# Shaping an antibody against a RelE/ParE family toxin

An isoleucine on one helix of the target meets three aromatic rings of the starting antibody, in a nonpolar patch bordered by glutamates. The target is a type II toxin-antitoxin system RelE/ParE family toxin from an unclassified Stenotrophomonas. Every structure, gain, loss and neutral result here is a computational estimate, not a measurement.

Target: MSNVSTDPCTVELTRNFTRNLSAIEVFLIEHASTEALHVLIRELTGTIVPNLELFPRMGRLLLSHPTRSVQGVQAVTRLSEKLNAIAELGELREYLTSDYLILYVLVNRTVSLLSIRHHQQTSFDMAGHWDAM

Starting antibody Fv: VH: DVQLQESGPSLVKPSQTLSLTCSVTGDSLRLWLWSWIRKFPGNRLEYMGYVFIFSYSDYNPSLKSRISITRDTSKNQYYLDLNSVTTEDTATYYCANQNLDYWGQGTLVTVSA VL: DIVLTQSPATLSVTPGNSVSLSCRASQSVGIKLHWYQQKSHESPRLLIKYAEYLESGIPSRFRGRGRGTRFRLSINSVETEDFGMYFCQQQGTYPLTFGGGTKLEIK

Predicted structure:
């Protein structure tokens, strides 16, 4: 339940998150899908950010997991090591929408949005890095 | 420690374009959507629209045919252009961030012949 | 557009007394209703987010309540620095809209 003694969190965007959004924006514009971009921005500003300001723990806690493939281990391991370092600073979580996954970290009263990607890429471990974005 | 400051003409003639600039100083990581709001004589506030962190913008439907909100990231500046103004556009104009918790000081623009 | 109706339009109060300001929405906004104070020659100042959450640096004598279409802002033991305009603002539906304001003035 909401805690009335707790101020809402501040939501901030990281450079990687803004890079991911820029790539999505370019892609949607190039494919004449400005309405999909409009929906994303409205959802981000009107639902996602307000929810995270009020309920920063509503996203699923993301625990780092070792990869099972030796050949893919180095790239995934470096991302996992970065994510583990972030998780030691705060709570690493993910927020799911119908079309997107958002990775974020909660440190004190600040939610930092780390990455956004389309659901079609959820076949990888959720600790994976989004190299195309 | 983020500050917003409006600038532009205080007097605009009817049928002209009202053009204002919002200059932003301080940590921009907290600012990812920039809004324009105006306050009419008689204390009515109107949300005009916004520009997102890159180029996407969206506007109050009541203004959509006349308004443009843009940004220049190299100057950390955001712009309002309101075309074909009438005396009914006389107001104090504010820029603000996405949460409307950081506001500029406001600039009064009078539209008069 | 969601119309926010604030009442009363003007509220005269002697410092030390408590007051309550009303904001009614034409349709539900859930808890996405915010309160602002604007003093003469100043920009609006956010007091309360999401109906009830006090913004950092705002005195605890301010309190918000409400959900859906009916919201109230209370000021316990009004101080001289509290006089000015108060606006509610909704974030439930675009475009964002503001109430017409309540002027809090000294009696």
């Amino acid at each position: 339940m909401s805690n009335v003694s707790t101020d809402p969190c501040t939501v901030e965007l990281t450079r990687n998150f803004t890079r991911n959004l820029s790539a999505i924006e370019v892609f949607l514009i190039e494919h004449a899908s400005t309405e999909a971009l409009h929906v994303l921005i409205r959802e981000l500003t009107g639902t996602i950010v307000p929810n995270l300001e009020l309920f920063p723990r509503m996203g699923r806690l993301l625990l780092s997991h070792p990869t099972r493939s030796v050949q893919g281990v180095q790239a995934v391991t470096r991302l996992s090591e970065k994510l583990n370092a972030i998780a030691e600073l705060g709570e690493l979580r993910e927020y799911l929408t119908s079309d997107y996954l958002i990775l974020y970290v909660l440190v004190n009263r600040t939610v930092s949005l780390l990455s956004i990607r389309h659901h079609q890429q959820t076949s990888f471990d959720m600790a994976g890095h989004w190299d195309a974005m | 420690d983020v500050q917003l400051q409006e600038s532009g003409p205080s007097l605009v003639k009817p049928s002209q374009t009202l053009s204002l600039t919002c200059s932003v100083t301080g940590d921009s990581l907290r600012l990812w959507l920039w809004s324009w709001i105006r306050k009419f004589p008689g204390n009515r506030l109107e949300y005009m629209g916004y520009v997102f962190i890159f180029s996407y913008s969206d506007y109050n439907p009541s203004l959509k045919s006349r308004i443009s909100i843009t940004r220049d990231t190299s100057k950390n500046q955001y712009y309002l252009d309101l075309n074909s103004v009438t005396t009914e556009d006389t107001a104090t104009y504010y820029c603000a961030n996405q949460n409307l918790d950081y506001w500029g000081q406001g600039t009064l623009v009078t539209v008069s012949a | 557009d969601i119309v926010l109706t604030q009442s009363p339009a003007t509220l005269s109060v002697t410092p030390g007394n408590s007051v309550s300001l009303s904001c009614r929405a034409s349709q539900s906004v859930g808890i996405k209703l915010h309160w602002y104070q604007q003093k003469s020659h100043e920009s609006p100042r956010l007091l309360i987010k999401y109906a009830e959450y006090l913004e950092s640096g705002i005195p605890s004598r301010f309190r918000g309540r409400g959900r859906g279409t009916r919201f109230r802002l209370s000021i316990n033991s009004v101080e001289t620095e509290d006089f000015g305009m108060y606006f509610c603002q909704q974030q439930g539906t675009y475009p964002l809209t503001f109430g017409g304001g309540t002027k809090l003035e000294i009696k």

Numbering is sequential along each chain. Antibody residues are marked heavy-chain or light-chain; all others belong to the target. Each variant is made from and compared with the template, the best design so far.

## The light-chain edge and the first two heavy-chain loops

What would you expect from histidine, phenylalanine and arginine in place of light-chain Tyr53, Leu54 and Tyr94? The first tyrosine touches Ser2, Pro8 and target Leu54, the leucine has no steady partner, and the second tyrosine meets Arg42 and Thr45.

Probably nothing: predicted binding is similar. Histidine keeps both packing partners and phenylalanine reaches Asn3, while arginine loses a hydrogen bond to Thr45 and faces positive Arg42. Gains and losses may cancel.

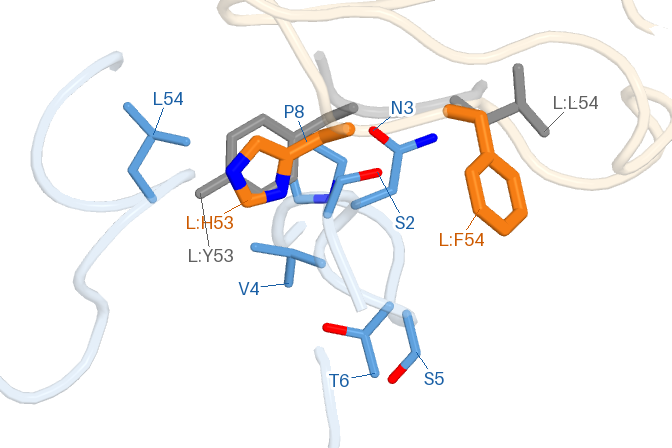
Histidine and phenylalanine in place of light-chain Tyr53 and Leu54, near Asn3 and Pro8, with old side chains gray, new ones orange and target residues blue. These views use one predicted model apiece and draw its polar contacts as dashes; the text follows the consensus of the predictions, so the two can differ.

If the template acquires tyrosine in place of heavy-chain Phe54, which rests on Ser22, and methionine in place of light-chain Ile31, which grazes target Leu54, which way does binding move?

Probably nowhere; the prediction stays flat. Tyrosine lies against Glu25, methionine finds no steady partner, and heavy-chain Arg30 loses its salt bridge to Glu12.

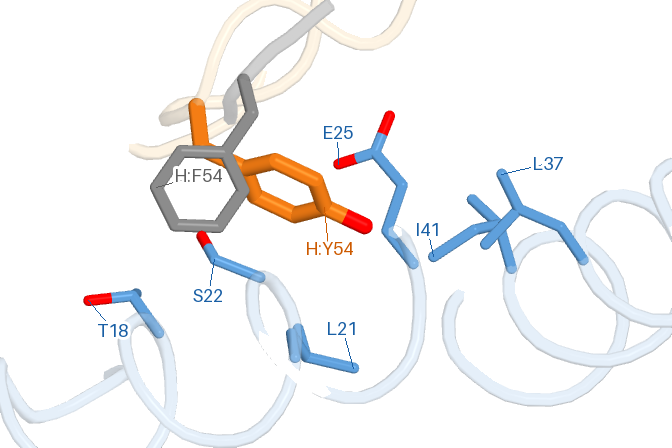
Tyrosine in place of heavy-chain Phe54, near Ser22 and Glu25.

Does serine in place of heavy-chain Leu29, which only brushes Glu12 and Leu13, tend to improve or spoil binding?

It improves predicted binding, and this variant becomes the template. Serine makes no steady contact, so contacts do not explain the gain. Perhaps a small polar residue suits the loop better than an underused leucine.

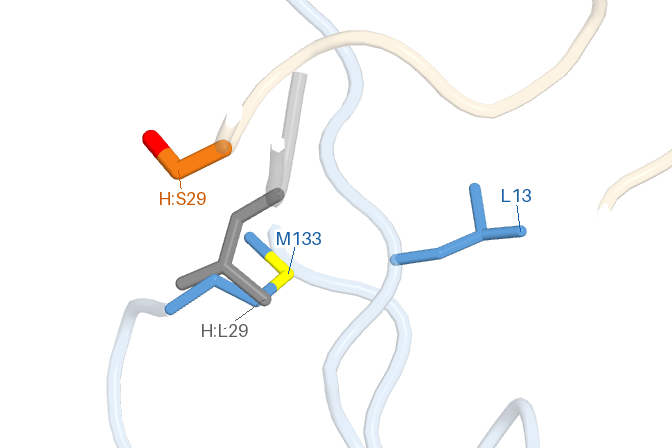
Serine in place of heavy-chain Leu29, near Leu13 and Met133.

What would glycines in place of heavy-chain Ser29 and Leu33 do, together with glutamate in place of heavy-chain Tyr56? The serine is unengaged, the leucine grazes Thr45, and the tyrosine covers Leu37, His38 and Ile41.

They are predicted to weaken binding greatly. Glutamate still reaches those three residues but brings negative charge close to Glu25. Repulsion is a plausible cause, though the glycines, neither in steady contact, may also loosen their loop.

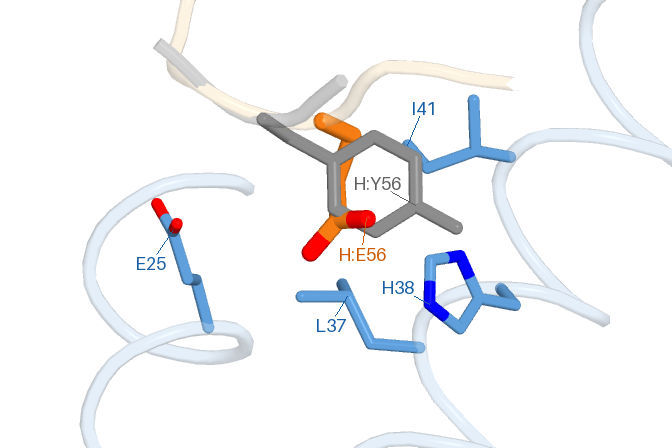
Glutamate in place of heavy-chain Tyr56, near Glu25, Leu37, His38 and Ile41.

Where does binding go with phenylalanine and threonine in place of heavy-chain Trp32 and Phe54, plus phenylalanine in place of light-chain Tyr53? The tryptophan covers Leu13, Thr45 and Val49, the old phenylalanine meets Ser22, and the tyrosine touches Thr6, Pro8 and target Leu54.

Upward, by prediction, and all three mutations enter the template. Heavy-chain Phe32 keeps Leu13 and Val49, threonine reaches Leu21, the light-chain ring keeps its partners, and heavy-chain Phe52 gains Leu13. Smaller side chains may let the loops settle closer, but no single mutation can be credited.

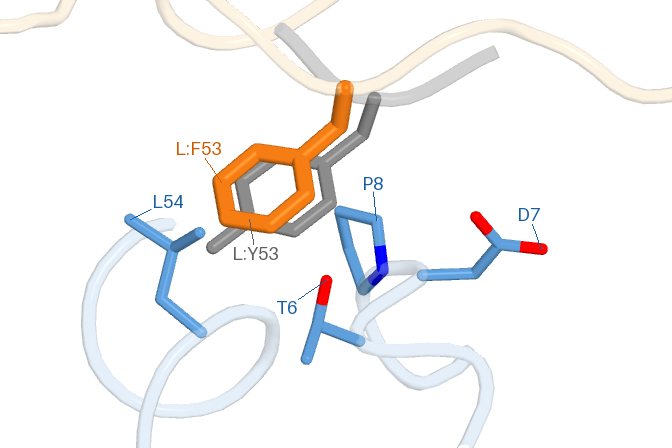
Phenylalanine in place of light-chain Tyr53, near Thr6, Pro8 and target Leu54.

## The acidic rim and neighboring loops

What would you expect from lysine in place of heavy-chain Asn99, which grazes Glu53, and phenylalanine in place of light-chain Lys32, which hydrogen-bonds to the Gly46 backbone?

Little change is predicted. The new lysine forms a salt bridge with Glu53 and phenylalanine rests on Pro50. However, the backbone bond disappears and the antibody shifts, trading other contacts, which may offset those gains.

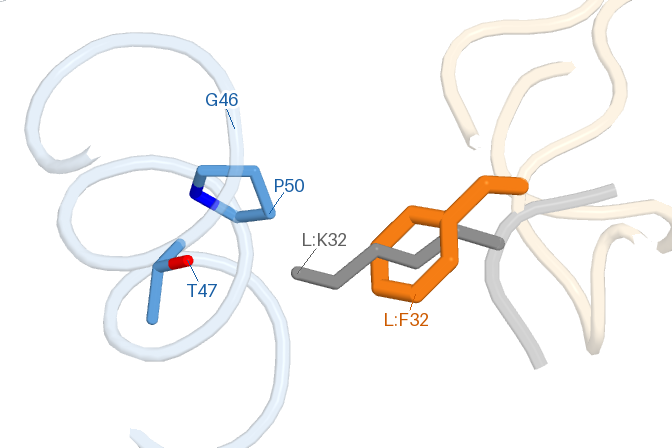
Phenylalanine in place of light-chain Lys32, near Gly46 and Pro50.

Which way does binding move with arginine in place of the unengaged heavy-chain Gln98 and serine in place of light-chain Gln91, which brushes Thr45, Gly46 and Pro50?

The prediction stays flat. Arginine meets Val49 and pairs with Glu53, while serine just grazes Gly46. The salt bridge may only repay the cost of taking water away from its charges.

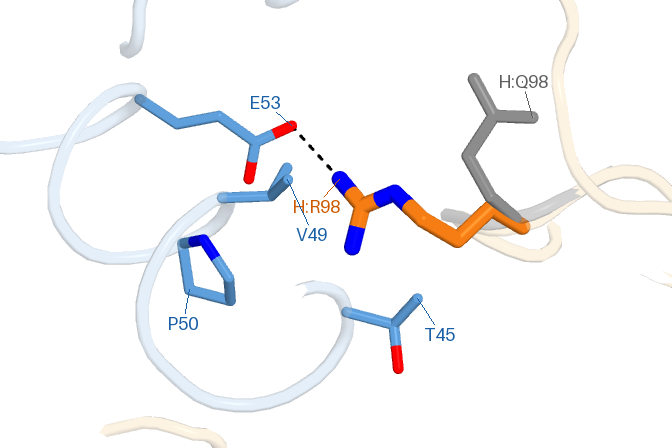
Arginine in place of heavy-chain Gln98, near Val49 and Glu53.

Do serine, tyrosine and lysine in place of heavy-chain Arg30, Ile53 and Tyr56 improve or spoil binding? The arginine pairs with Glu12 and touches Thr10 and Thr110, the isoleucine meets Thr18, and the old tyrosine covers Leu37, His38 and Ile41.

They spoil predicted binding badly. Serine loses the arginine's contacts and lysine loses His38, although the new tyrosine keeps Thr18. Neighbors also release Leu13 and Leu21, so the damage probably has several sources.

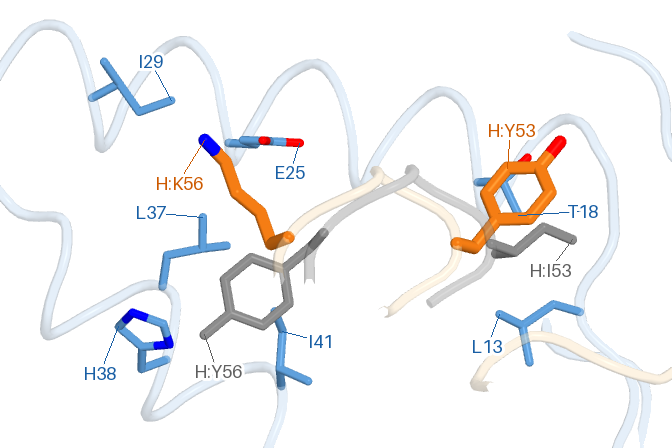
Lysine and tyrosine in place of heavy-chain Tyr56 and Ile53, near Thr18, Leu37 and His38.

What would glycine do in place of heavy-chain Ser28, which has no steady partner?

Probably nothing, as computed binding is about the same. Glycine is equally unengaged, suggesting that this position contributes little.

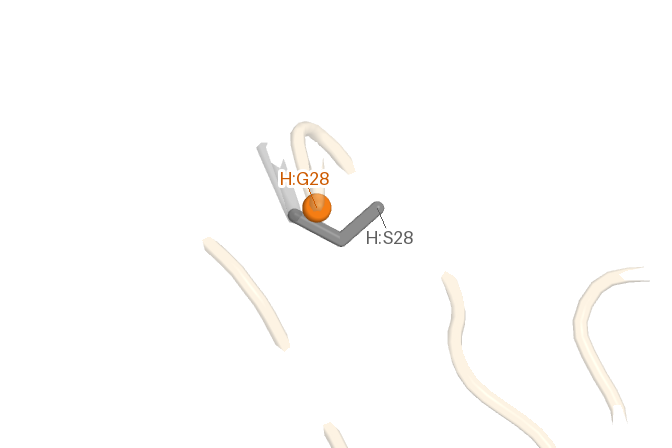
Glycine in place of heavy-chain Ser28, with no target residue near enough to draw.

## The helical face and its margins

Where does binding go with leucine and arginine in place of heavy-chain Phe52 and Gln98, plus phenylalanine in place of light-chain Lys32? The old ring touches Leu13, Leu21, Ile41, Leu44 and Thr45, the glutamine is unengaged, and the lysine bonds to the Gly46 backbone.

It is predicted to stay level. Leucine keeps only Ile41, but arginine engages Thr45, Val49 and Glu53, and the new ring meets Pro50. These additions may compensate for the lost packing.

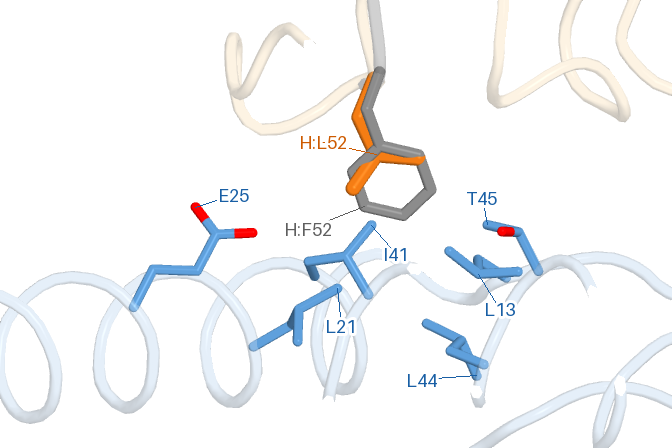
Leucine in place of heavy-chain Phe52, near Leu13, Leu21, Ile41 and Leu44.

Do phenylalanine in place of heavy-chain Tyr56 and tryptophan in place of light-chain Tyr50 help or hurt? The first tyrosine covers Leu37 and Ile41 and hydrogen-bonds to His38; the second covers Pro8, Pro50 and target Leu54 and hydrogen-bonds to Glu53.

They improve predicted binding, and both join the template. Phenylalanine keeps the packing and adds Glu25, while tryptophan lies over Gly46 and Pro50. The antibody shifts: heavy-chain Phe32 gains Leu44 and Thr45, and heavy-chain Arg30 switches from Glu12 to Glu53. Better seating may outweigh the lost hydrogen bonds and contacts, though neither mutation is tested alone.

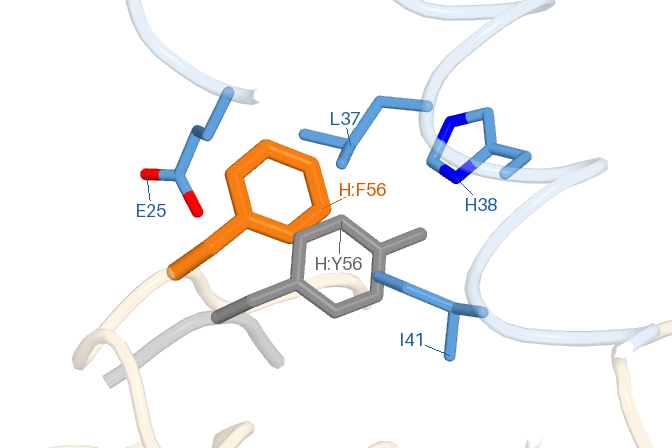
Phenylalanine in place of heavy-chain Tyr56, near Glu25, Leu37, His38 and Ile41.

What would you expect from histidine in place of heavy-chain Phe56, with arginine and isoleucine in place of light-chain Lys32 and Trp50? The two rings make the contacts just described, and the lysine now hydrogen-bonds to Thr47.

Binding is predicted to weaken. Arginine preserves the Thr47 bond, but histidine gives up Ile41 while bonding to His38, and isoleucine only brushes Pro50 and target Leu54. Reduced nonpolar coverage is the likely cost.

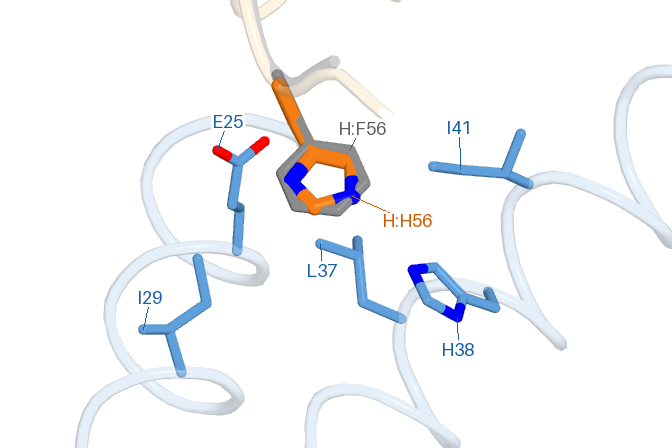
Histidine in place of heavy-chain Phe56, near Leu37, His38 and Ile41.

Which way does binding move with proline, arginine and aspartate in place of heavy-chain Phe32, Tyr50 and Asn99? The phenylalanine covers Leu13, Leu44, Thr45 and Val49, the tyrosine meets Ile41, and the asparagine bonds to the Thr45 backbone.

Sharply downward, by prediction. The antibody shifts, proline merely grazes Leu13, arginine reaches Thr45 but approaches positive Arg42, and aspartate sits near negative Glu53. Lost packing and repulsion probably combine.

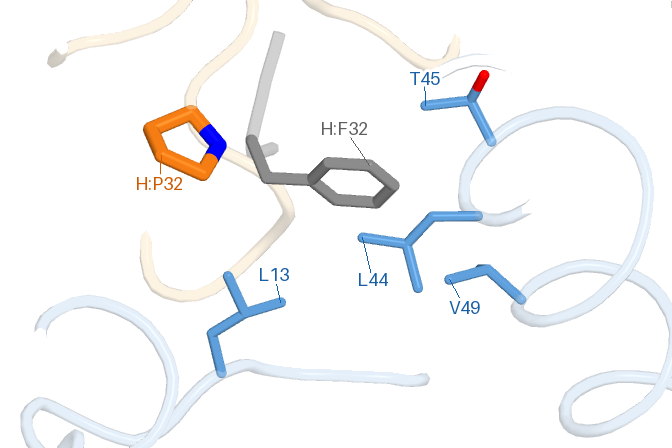
Proline in place of heavy-chain Phe32, near Leu13, Leu44, Thr45 and Val49.

Do arginine and isoleucine in place of heavy-chain Ser29 and Thr54, with serine in place of light-chain Gly92, improve or spoil binding? The old serine now bonds to Glu12, the threonine touches Leu21, Ser22 and Glu25, and the glycine grazes Arg42.

They seem to do neither in the prediction. Arginine pairs with Glu12 and its backbone bonds to Leu13, isoleucine keeps Ser22 and Glu25, and serine still only grazes Arg42. Heavy-chain Arg30 and Asp58 lose bonds to Glu53 and His38, perhaps canceling the gains.

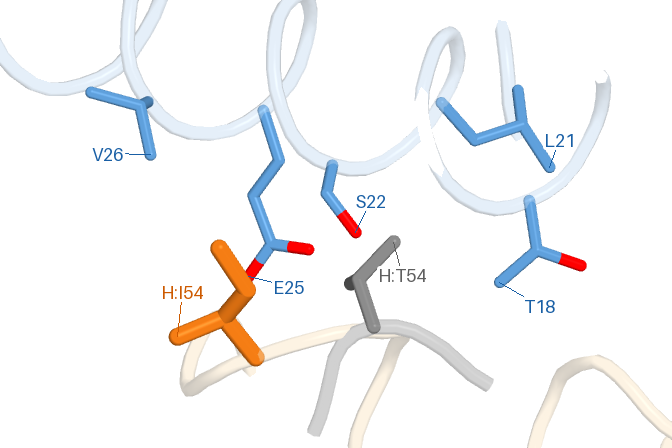
Isoleucine in place of heavy-chain Thr54, near Leu21, Ser22 and Glu25.

What would leucine alone do in place of heavy-chain Phe52, now nestled against Leu21, Ile41 and Leu44?

It greatly weakens predicted binding. No reliable bound arrangement emerges, so new contacts cannot be read. Leucine may underfill this patch; its earlier tolerance could reflect the accompanying mutations or the different template.

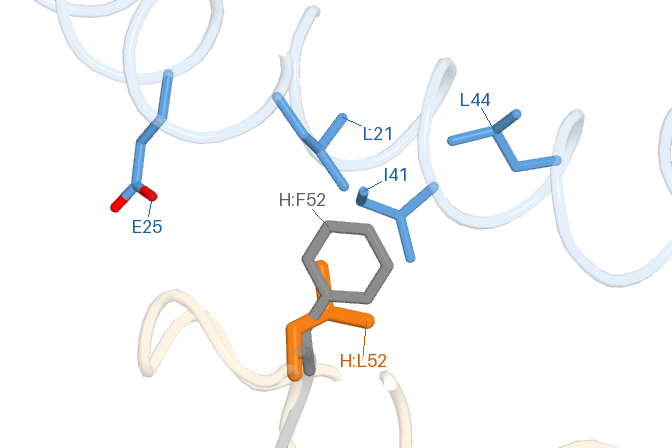
Leucine in place of heavy-chain Phe52, near Leu21, Ile41 and Leu44.

Where does binding go with tyrosine in place of heavy-chain Arg30, which touches Thr10 and pairs with Glu53, and isoleucine in place of light-chain Phe53, which rests on target Leu54?

Probably nowhere; the estimate is about the same. Both packing contacts survive, suggesting that the lost salt bridge is dispensable here.

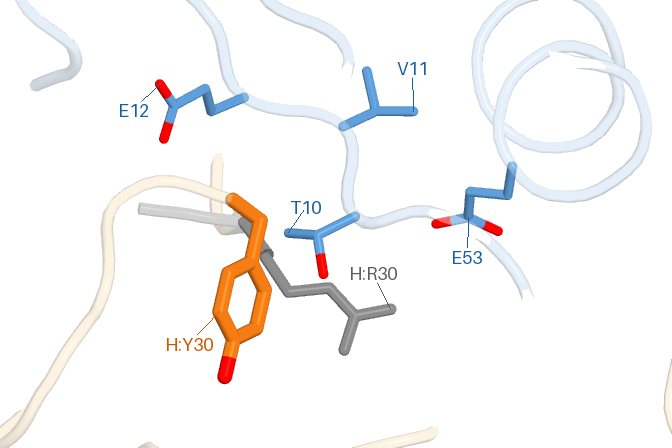
Tyrosine in place of heavy-chain Arg30, near Thr10, Glu12 and Glu53.

## The whole interface

The best design carries heavy-chain Ser29, Phe32, Thr54 and Phe56 with light-chain Trp50 and Phe53. It is predicted to bind far better than the starting antibody.

Final sequence: VH: DVQLQESGPSLVKPSQTLSLTCSVTGDSSRLFLWSWIRKFPGNRLEYMGYVFITSFSDYNPSLKSRISITRDTSKNQYYLDLNSVTTEDTATYYCANQNLDYWGQGTLVTVSA VL: DIVLTQSPATLSVTPGNSVSLSCRASQSVGIKLHWYQQKSHESPRLLIKWAEFLESGIPSRFRGRGRGTRFRLSINSVETEDFGMYFCQQQGTYPLTFGGGTKLEIK

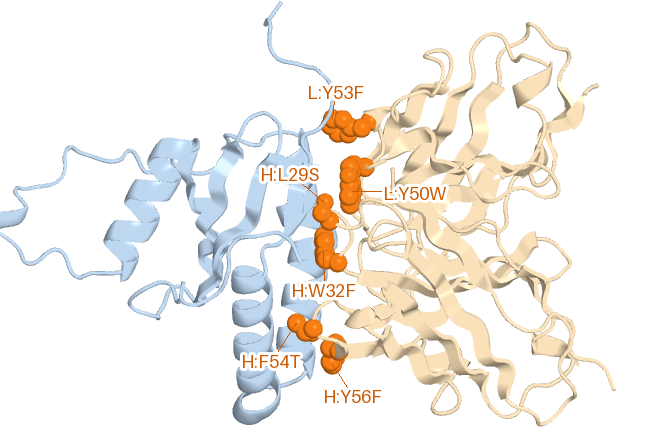
The final complex, with the target pale blue, the antibody pale orange and mutated side chains as orange spheres.

The predictions favor aromatic coverage of the target's nonpolar face: heavy-chain Phe52 against Leu21, Ile41 and Leu44, heavy-chain Phe32 over Leu13 and Val49, heavy-chain Phe56 along Leu37, His38 and Ile41, and light-chain Trp50 over Gly46 and Pro50. Only the first of these is tested in isolation. They also favor serine over leucine at heavy-chain position 29, and tolerate several side chains at heavy-chain position 54 and light-chain position 53.

Variants adding salt bridges at the rim bring no clear predicted gain. The predictions argue against shrinking or removing the central rings, and against placing negative charge beside Glu25 or Glu53, although those charges appear only alongside other mutations.